# Shaping a nanobody for a Microcella response regulator

The target is a response regulator with a CheY-like receiver from Microcella, possibly a single domain of it: MAAPDRPATVVVADDDDLVRTVLRMALSSMSLTVREAADSRALAAAVDDGAVDLTILDISIPGPGLAANVALVREAAPDARILILSGDTEVPASEAPLIDDFARKPIDLDELRSRVSHLLGTPSASTP

The starting nanobody, numbered sequentially along the chain, is: EVQLVESGGGLVQAGGSLRLSCVASGINISRVAMAWYRQPPGNERDWVATIYRRKTGYADSVKGRFTVSRDNAKNTLYLQMNSLEPEDTATYYCWDYRRQIWGQGTLVTVSS

In silico complex, binder last:
């Protein structure tokens, strides 16, 4: 039995309520299931609550830092793609290979949708 | 219990090559991000290379000379070091990003 198409699940992890609202609204036209998290604890819960295809992660979200948050997502959802959003903070070179894409805030909503569509169309290369 | 054990260090002349190994137990390295760091005598640990799935990254000082790789069947991380320079002298450590643990290190000494 072939699995039917289902909406991809996207976690939006950012402590800024306005940013999360804007991101959720921008994604509403894309037939996605969106979960939200305001900190790393909520992020952990969101990624444990079933299949996750993409996490949009604020680089400065309250918690243990970028590397630990990425590892948390990878442990719970090893095939999920990770898009980092940041205002001024750069992704350190040592951590760049851990993520799938990076964009600065404020982000153009067409650009956001384009990046999300690309990431969901090319799932991460996990083990066969 | 997760353990990382580095080996392959030694004394080598400038221009030479070495391959370092890091055997992991208690984790599946195919599913996690791993890195090599090095600590030159009297200095802080510096990032050398990262590998995650098919993606790699290198510090500018080693790019083109060092290659990080892994053998998933042996659960082993490698660092191939070519064209070694005296400035590469350091204790080399492997690092597990998820558990944030270090191995005990392996000493590389490059003589001029």
């Amino acid at each position: 039995m072939a699995a039917p198409d289902r909406p991809a699940t996207v976690v939006v992890a950012d402590d800024d309520d306005l940013v999360r609202t804007v991101l959720r609204m921008a994604l509403s036209s894309m037939s996605l299931t969106v979960r939200e998290a305001a900190d790393s604890r909520a992020l952990a819960a969101a990624v444990d609550d079933g299949a996750v295809d993409l996490t949009i992660l604020d680089i400065s979200i309250p918690g243990p830092g970028l590397a630990a948050n990425v590892a948390l997502v990878r442990e719970a959802a090893p095939d999920a793609r990770i898009l980092i959003l940041s205002g001024d903070t750069e992704v350190p070179a040592s951590e760049a290979p851990l993520i799938d894409d990076f964009a600065r805030k404020p982000i153009d909503l067409d650009e956001l949708r384009s990046r999300v569509s690309h990431l969901l169309g090319t799932p991460s290369a996990s083990t066969p | 219990e997760v353990q990382l054990v580095e080996s392959g260090g030694g004394l080598v002349q400038a221009g030479g090559s070495l391959r370092l190994s890091c055997v992991a137990s208690g984790i599946n390295i195919s599913r996690v991000a791993m890195a090599w760091y090095r600590q030159p005598p009297g200095n802080e640990r510096d990032w050398v290379a990262t590998i995650y799935r098919r993606k790699t990254g290198y510090a500018d000082s080693v790019k083109g000379r060092f290659t990080v790789s892994r053998d998933n069947a042996k659960n082993t991380l490698y660092l191939q070091m070519n064209s070694l320079e005296p400035e590469d002298t350091a204790t080399y450590y492997c690092w597990d990003y998820r558990r944030q643990i270090w191995g005990q290190g392996t000493l590389v000494t490059v003589s001029s």

None of these binders has been made or tested; every structure and binding effect is a prediction.

## Trial 1: Y52R and G57I

Both substitutions fall in the binder's CDR2, where Y52 packs against and hydrogen-bonds to target R74, and G57 grazes target P97. Is this variant predicted to bind worse than the parent sequence, meaning the best design so far?

Yes, far worse, and no reliable pose emerges. An arginine facing target R74 may be repelled, and isoleucine may not fit where glycine does.

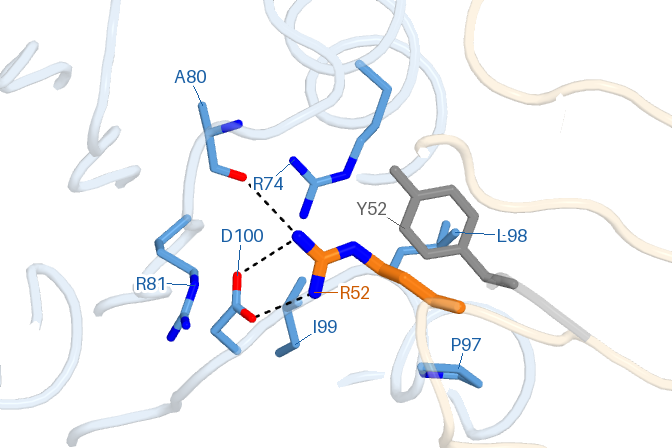
Y52R near target R74, P97 and L98, with the old side chain gray, the new one orange and target residues blue. Each close-up shows one of several predicted models, with close polar atoms joined by dashes; only those that persist from model to model count as bonds in the text.

## Trial 2: R54E, K55I and G57S

Binder K55 packs on target P97, hydrogen-bonds to the I99 backbone and forms a salt bridge with D100. Binder R54 has no lasting contact, and G57 only brushes the proline. For predicted binding, is this an upgrade or a downgrade?

A downgrade, with no dependable pose. Isoleucine cannot replace lysine's polar bonds, one plausible cause.

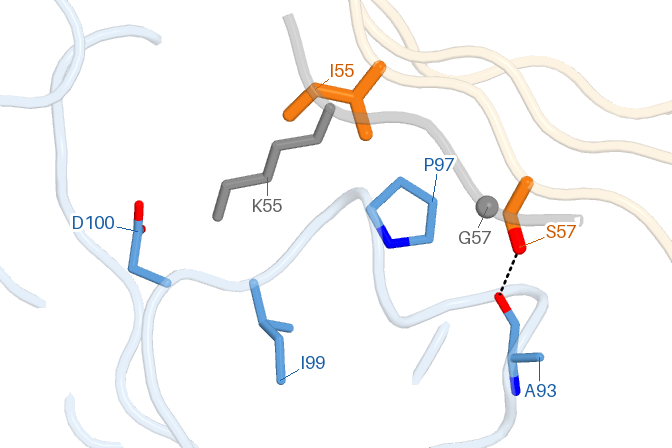
K55I and G57S near target P97, I99 and D100.

## Trial 3: R31W and R53I

In the binder's CDR1, R31 grazes target P78. In CDR2, R53 hydrogen-bonds to that proline's backbone and rests against target S126. Do these substitutions help or harm predicted binding?

They harm it, and the model cannot place the binder confidently. Hydrophobic side chains may suit this largely polar edge poorly.

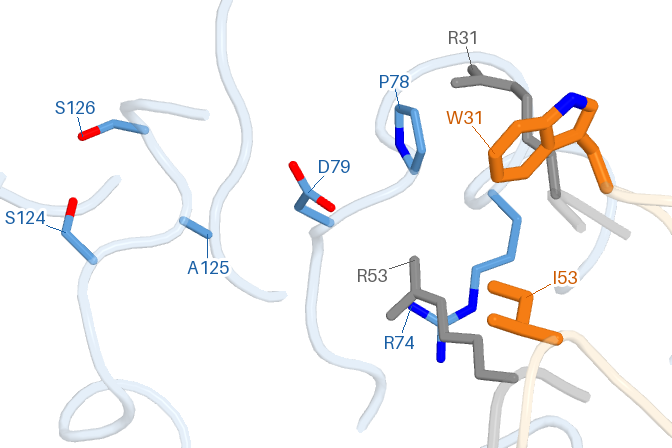
R31W and R53I near target P78, D79 and S126.

## Trial 4: Y52S and Y97G

Binder Y52 leans on target R74, while Y97 in CDR3 packs on target L98 and hydrogen-bonds to the S94 backbone. Is removing both rings good or bad for modelled binding?

Neither, so the parent sequence stays. The binder shifts: its S52 bonds to the target's P97 backbone, and its R54 to the D79 backbone, albeit near positive R74 and R81. These bonds may offset the losses, which include binder A33's packing and K55's salt bridge.

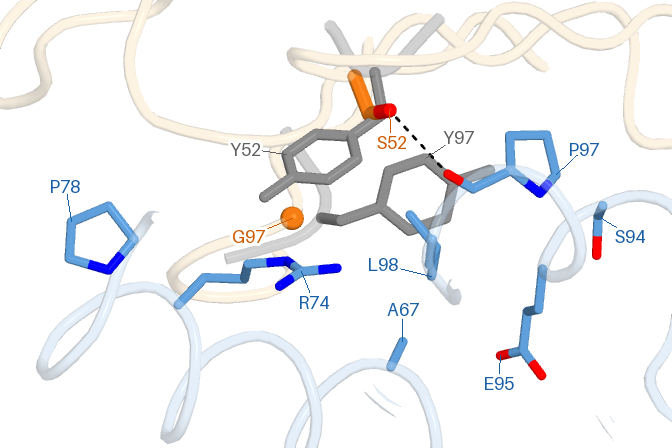
Y52S and Y97G near target R74, S94, P97 and L98.

## Trial 5: A33W, R53H and Y97G

Binder A33 and Y97 both touch target L98, and binder R53 holds the target's P78 backbone. Is this variant expected to bind worse than the parent sequence?

Yes, far worse, with no convincing pose. Since Y97G is tolerated in trial 4, suspicion leans toward R53H or a tryptophan too large for alanine's place.

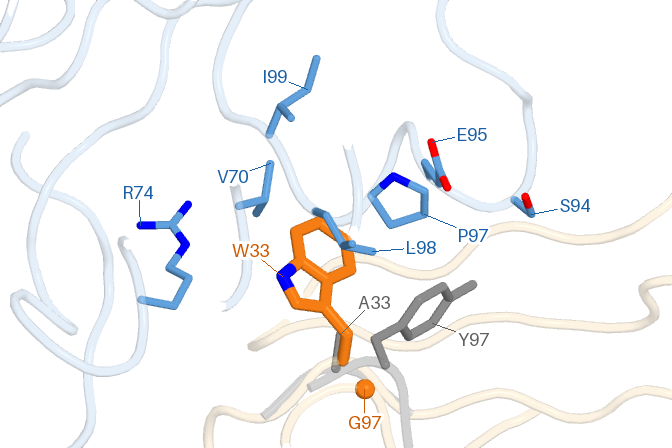
A33W and Y97G overlaid on the parent pose, near target S94, P97 and L98.

## Trial 6: K55R and R98Y

Binder K55 engages target P97, I99 and D100. In CDR3, binder R98 packs on target A71 and forms a salt bridge with E75. Is the variant a predicted upgrade or downgrade?

A large upgrade, and it becomes the parent sequence. Binder R55 keeps lysine's contacts and adds a hydrogen bond to the target's P97 backbone, despite lying near positive R74. Binder Y98 only skims target A71 and E75. Arginine's extra hydrogen-bond donors may explain the gain, but the two substitutions cannot be credited separately.

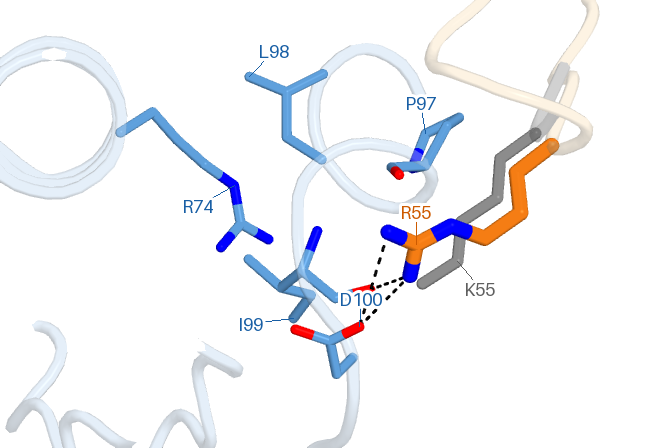
K55R near target R74, P97, I99 and D100.

## Trial 7: R53G and Y97M

In the new parent sequence, R53 forms a salt bridge with target D79, and Y97 packs on target L98. Does replacing them help or harm computed binding?

It harms it. Binder M97 packs on target E95 and L98, but G53 makes no stable contact, and Y52 loses its hydrogen bond to target R74. The added packing apparently cannot repay the polar losses.

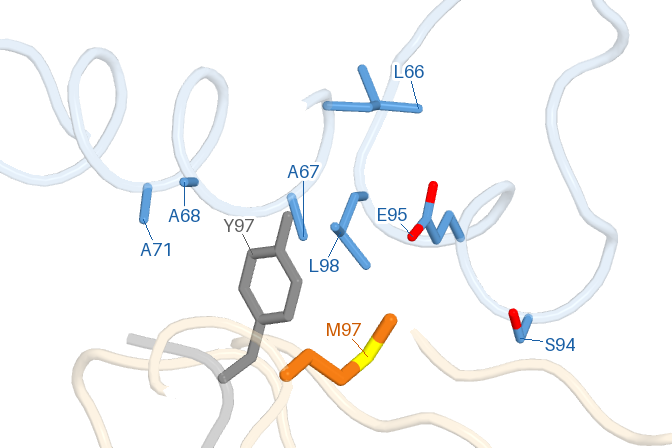
Y97M near target E95 and L98.

## Trial 8: T50L and R55S

In CDR2, binder T50 hydrogen-bonds to the target's S94 backbone and packs on P97, while binder R55 grips target P97, I99 and D100. Good or bad for predicted binding?

Bad. The binder adopts another pose, with L50 against target L18, T21, V22 and M25, and S55 bonding to target S28. The lost polar contacts probably help fix the original orientation.

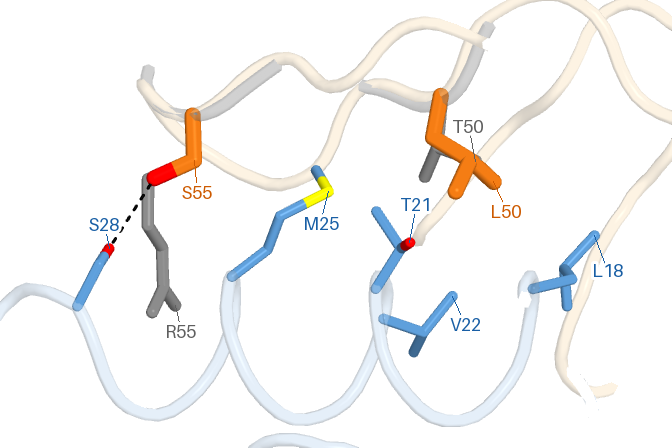
T50L and R55S near target L18, T21, V22, M25 and S28, with the parent overlaid on the variant's pose.

## Trial 9: Y52F and R53H

Binder Y52 hydrogen-bonds to target R74, and binder R53 pairs with target D79. Is this variant modelled as a worse binder than the parent sequence?

Yes, worse. Binder F52 packs on target R74 and L98 but lacks the hydroxyl, while H53 rests on target S126 without a salt bridge. Losing both polar links at once may be the cost.

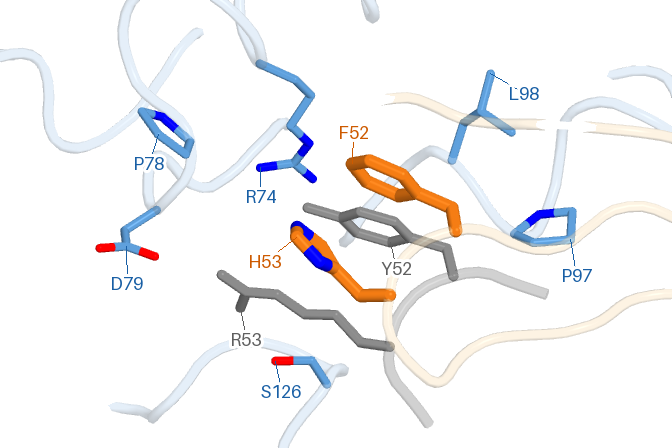
Y52F and R53H near target R74, D79, L98 and S126.

## Trial 10: V32A, R55K and Y98A

Binder V32 in CDR1 has no regular contact, R55 bonds to the target's P97 and I99 backbones and to D100, and Y98 skims target A71 and E75. Upgrade or downgrade for expected binding?

A downgrade. Binder K55 keeps the salt bridge but loses the bond to target P97, and A98 packs only on target E75. Either the missing bond or the missing ring could be responsible.

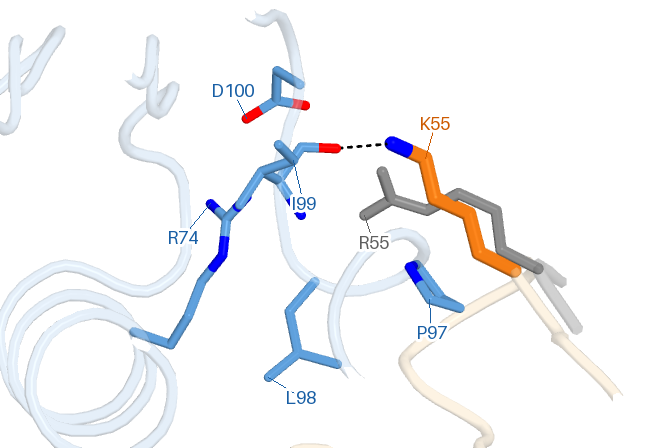
R55K near target P97, I99 and D100.

## Trial 11: G57I and Y98K

Binder G57 lightly touches target P97, as Y98 does target A71 and E75. Does this pair help or harm predicted binding?

It harms it greatly, leaving no trustworthy pose. G57I also appears in trial 1, suggesting that position 57 tolerates bulk poorly, though it is never changed alone.

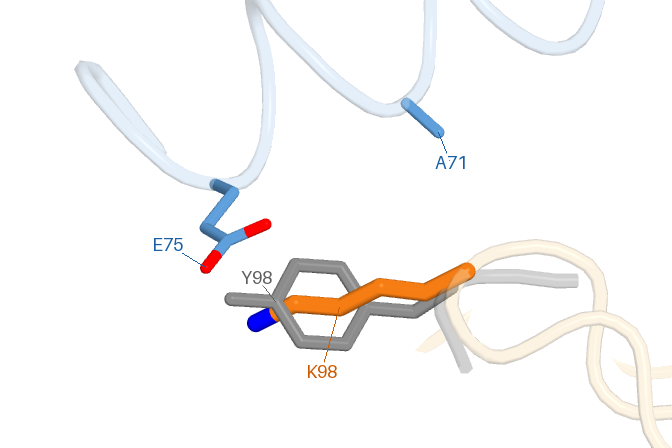
Y98K near target A71 and E75.

## Trial 12: R55K and Y98A

This repeats trial 10 without V32A, replacing binder R55 beside target P97, I99 and D100, and Y98 beside target A71 and E75. Good or bad for modelled binding?

Bad. Binder K55 lacks both the P97 backbone bond and, here, the D100 salt bridge, while A98 hardly reaches the target. This pair therefore suffices for a predicted loss without V32A.

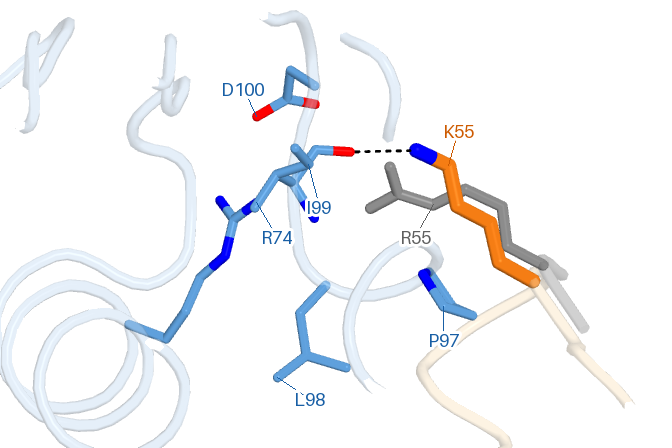
R55K beside target R74, P97, I99 and D100.

## Trial 13: R54E and Y98L

Binder R54 has no persistent contact, and Y98 just reaches the target helix at A71 and E75. Is the variant predicted to bind worse than the parent sequence?

Yes, worse. Binder L98 packs on both helix residues, and E54 stays uninvolved, so the contacts do not explain the drop.

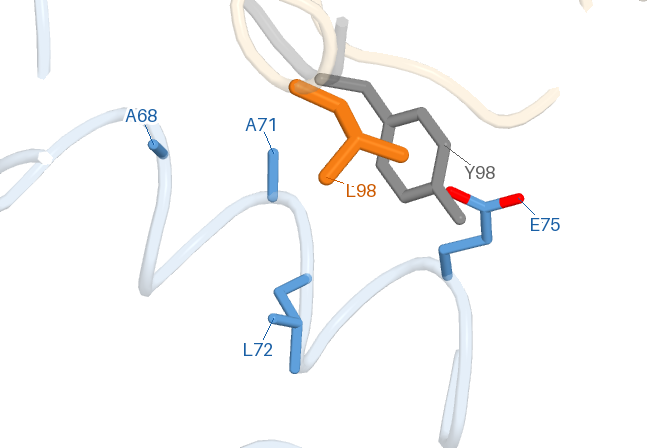
Y98L near target A71 and E75, with the parent overlaid on the variant's pose.

## Trial 14: R31H, T50H and Y52I

Binder R31 brushes target P78, T50 bonds to the target's S94 backbone, and Y52 lies against target R74. Is the variant an upgrade or a downgrade in predicted binding?

A steep downgrade, with no credible pose. As in trial 8, a larger residue replaces T50, hinting that it needs to stay small, though the other substitutions may contribute.

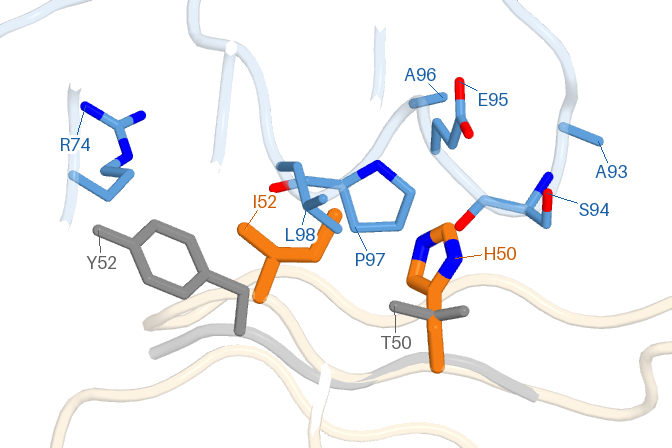
T50H and Y52I overlaid on the parent pose, near target R74, S94 and P97.

## Trial 15: R53N, T56Y and Y98F

Binder R53 pairs with target D79, T56 grazes target P97, and Y98 skims target A71 and E75. Do these substitutions help or harm expected binding?

Neither, really, and the parent sequence stays. Binder N53 loses contact and Y56 remains marginal, but F98 packs on target A71 and R74, and Y52 gains target L98. That packing may balance the lost salt bridge.

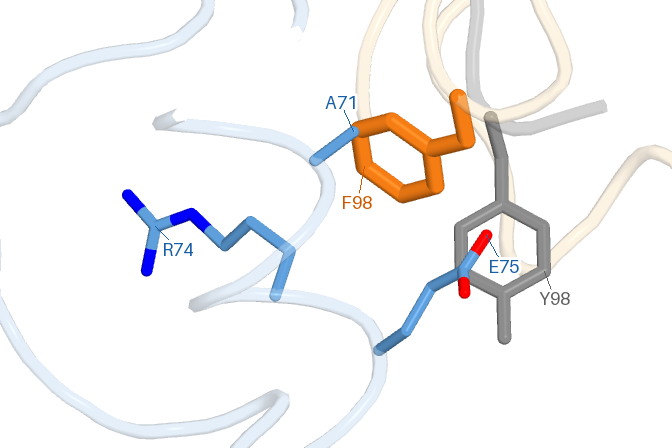
Y98F near target A71, R74 and E75.

## Trial 16: N28T, V32A and Y52W

Binder N28 and V32 in CDR1 make no consistent contact, while Y52 packs against and hydrogen-bonds to target R74. Good or bad for predicted binding?

Good, and all three substitutions enter the parent sequence. Binder W52 gives up the hydrogen bond but spans target R74, P78 and L98. Binder A32 grazes target E75, and T28 stays clear. The broader ring is the likeliest contributor, though it is not tested alone.

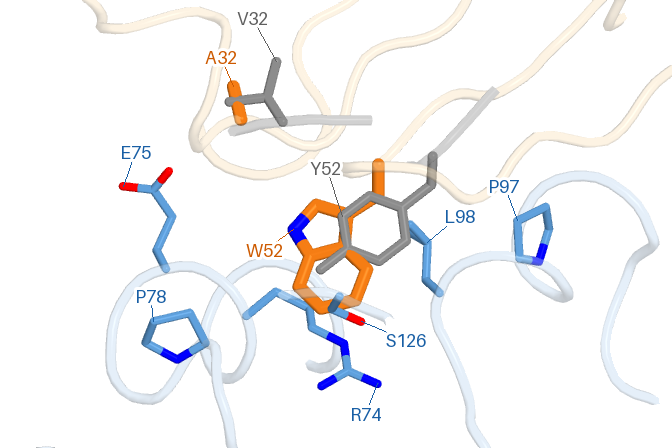
Y52W and V32A near target R74, E75, P78 and L98.

## Trial 17: A32Y and R53H

Binder A32 grazes target E75. Binder R53 now packs on target P78 and P128, bonds to the P78 backbone and pairs with D79. Is this variant computed to bind worse than the parent sequence?

Yes, far worse, with no reliable pose. Tyrosine may crowd the interface, and histidine probably lacks arginine's reach and charge.

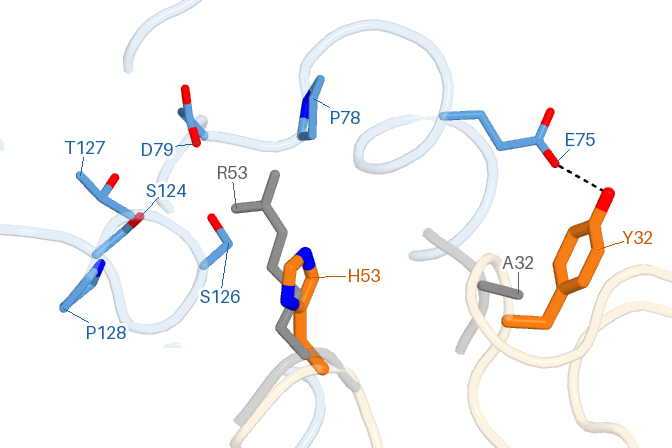
A32Y and R53H near target E75, P78, D79 and P128.

## Trial 18: R53K and Y97D

Binder R53 holds target P78 and D79, while Y97 packs on target A67, E95 and L98 and bonds to the S94 backbone. Upgrade or downgrade for modelled binding?

A large downgrade, with the pose left uncertain. Lysine preserves the charge, so the likelier problem is aspartate between greasy target L98 and acidic E95.

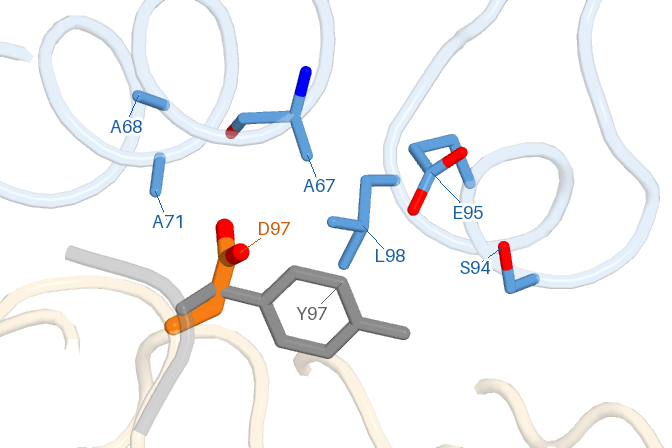
Y97D overlaid on the parent pose, near target A67, S94, E95 and L98.

## Trial 19: A33L and R54N

Binder A33 packs on target L98, and R54 skims the target's tail at A125, S126 and T127. Does the pair help or harm predicted binding?

It harms it badly, and no clear pose results. Together with trial 5, this suggests little spare room at position 33.

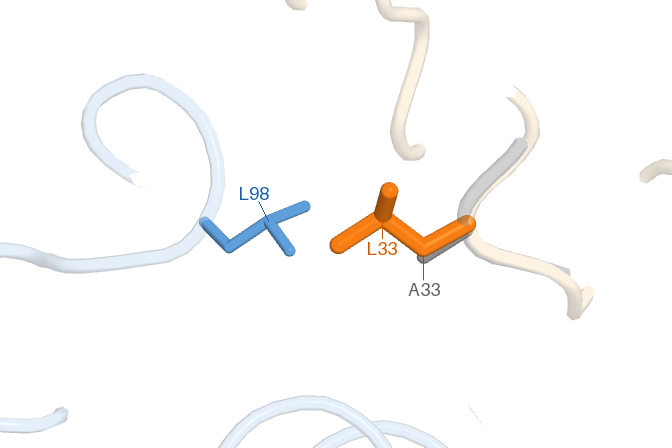
A33L overlaid on the parent pose, near target L98.

## What this target wants from a binder

The best design comes from trial 16 and carries N28T, V32A, Y52W, K55R and R98Y. It is predicted to bind far better than the start, with moderate confidence in its interface.

Its sequence is: EVQLVESGGGLVQAGGSLRLSCVASGITISRAAMAWYRQPPGNERDWVATIWRRRTGYADSVKGRFTVSRDNAKNTLYLQMNSLEPEDTATYYCWDYYRQIWGQGTLVTVSS

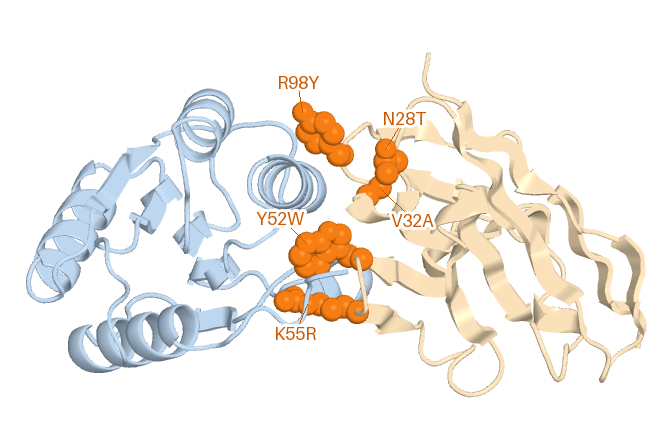
The final complex, with the target pale blue, the binder pale orange and side chains that differ from the start as orange spheres.

The predictions favor surrounding target L98 with a small A33, a compact T50 and aromatic W52 and Y97. Binder T50 and Y97 also bond to the target's S94 backbone, and framework W47 packs on target A93 and S94. An aromatic at binder position 98 suits the target helix, where Y98 finally packs on A71, L72 and E75.

Around this core, the predictions favor arginines facing target acids: R53 with D79, R55 with D100 and R99 with E75. The first two also bond to the target's backbone.

They disfavor bulk at binder positions 33, 50 and 57, an acid at 97, arginine at 52, and removing polar bonds without compensating contacts. Because every trial combines substitutions, each of these preferences remains an inference.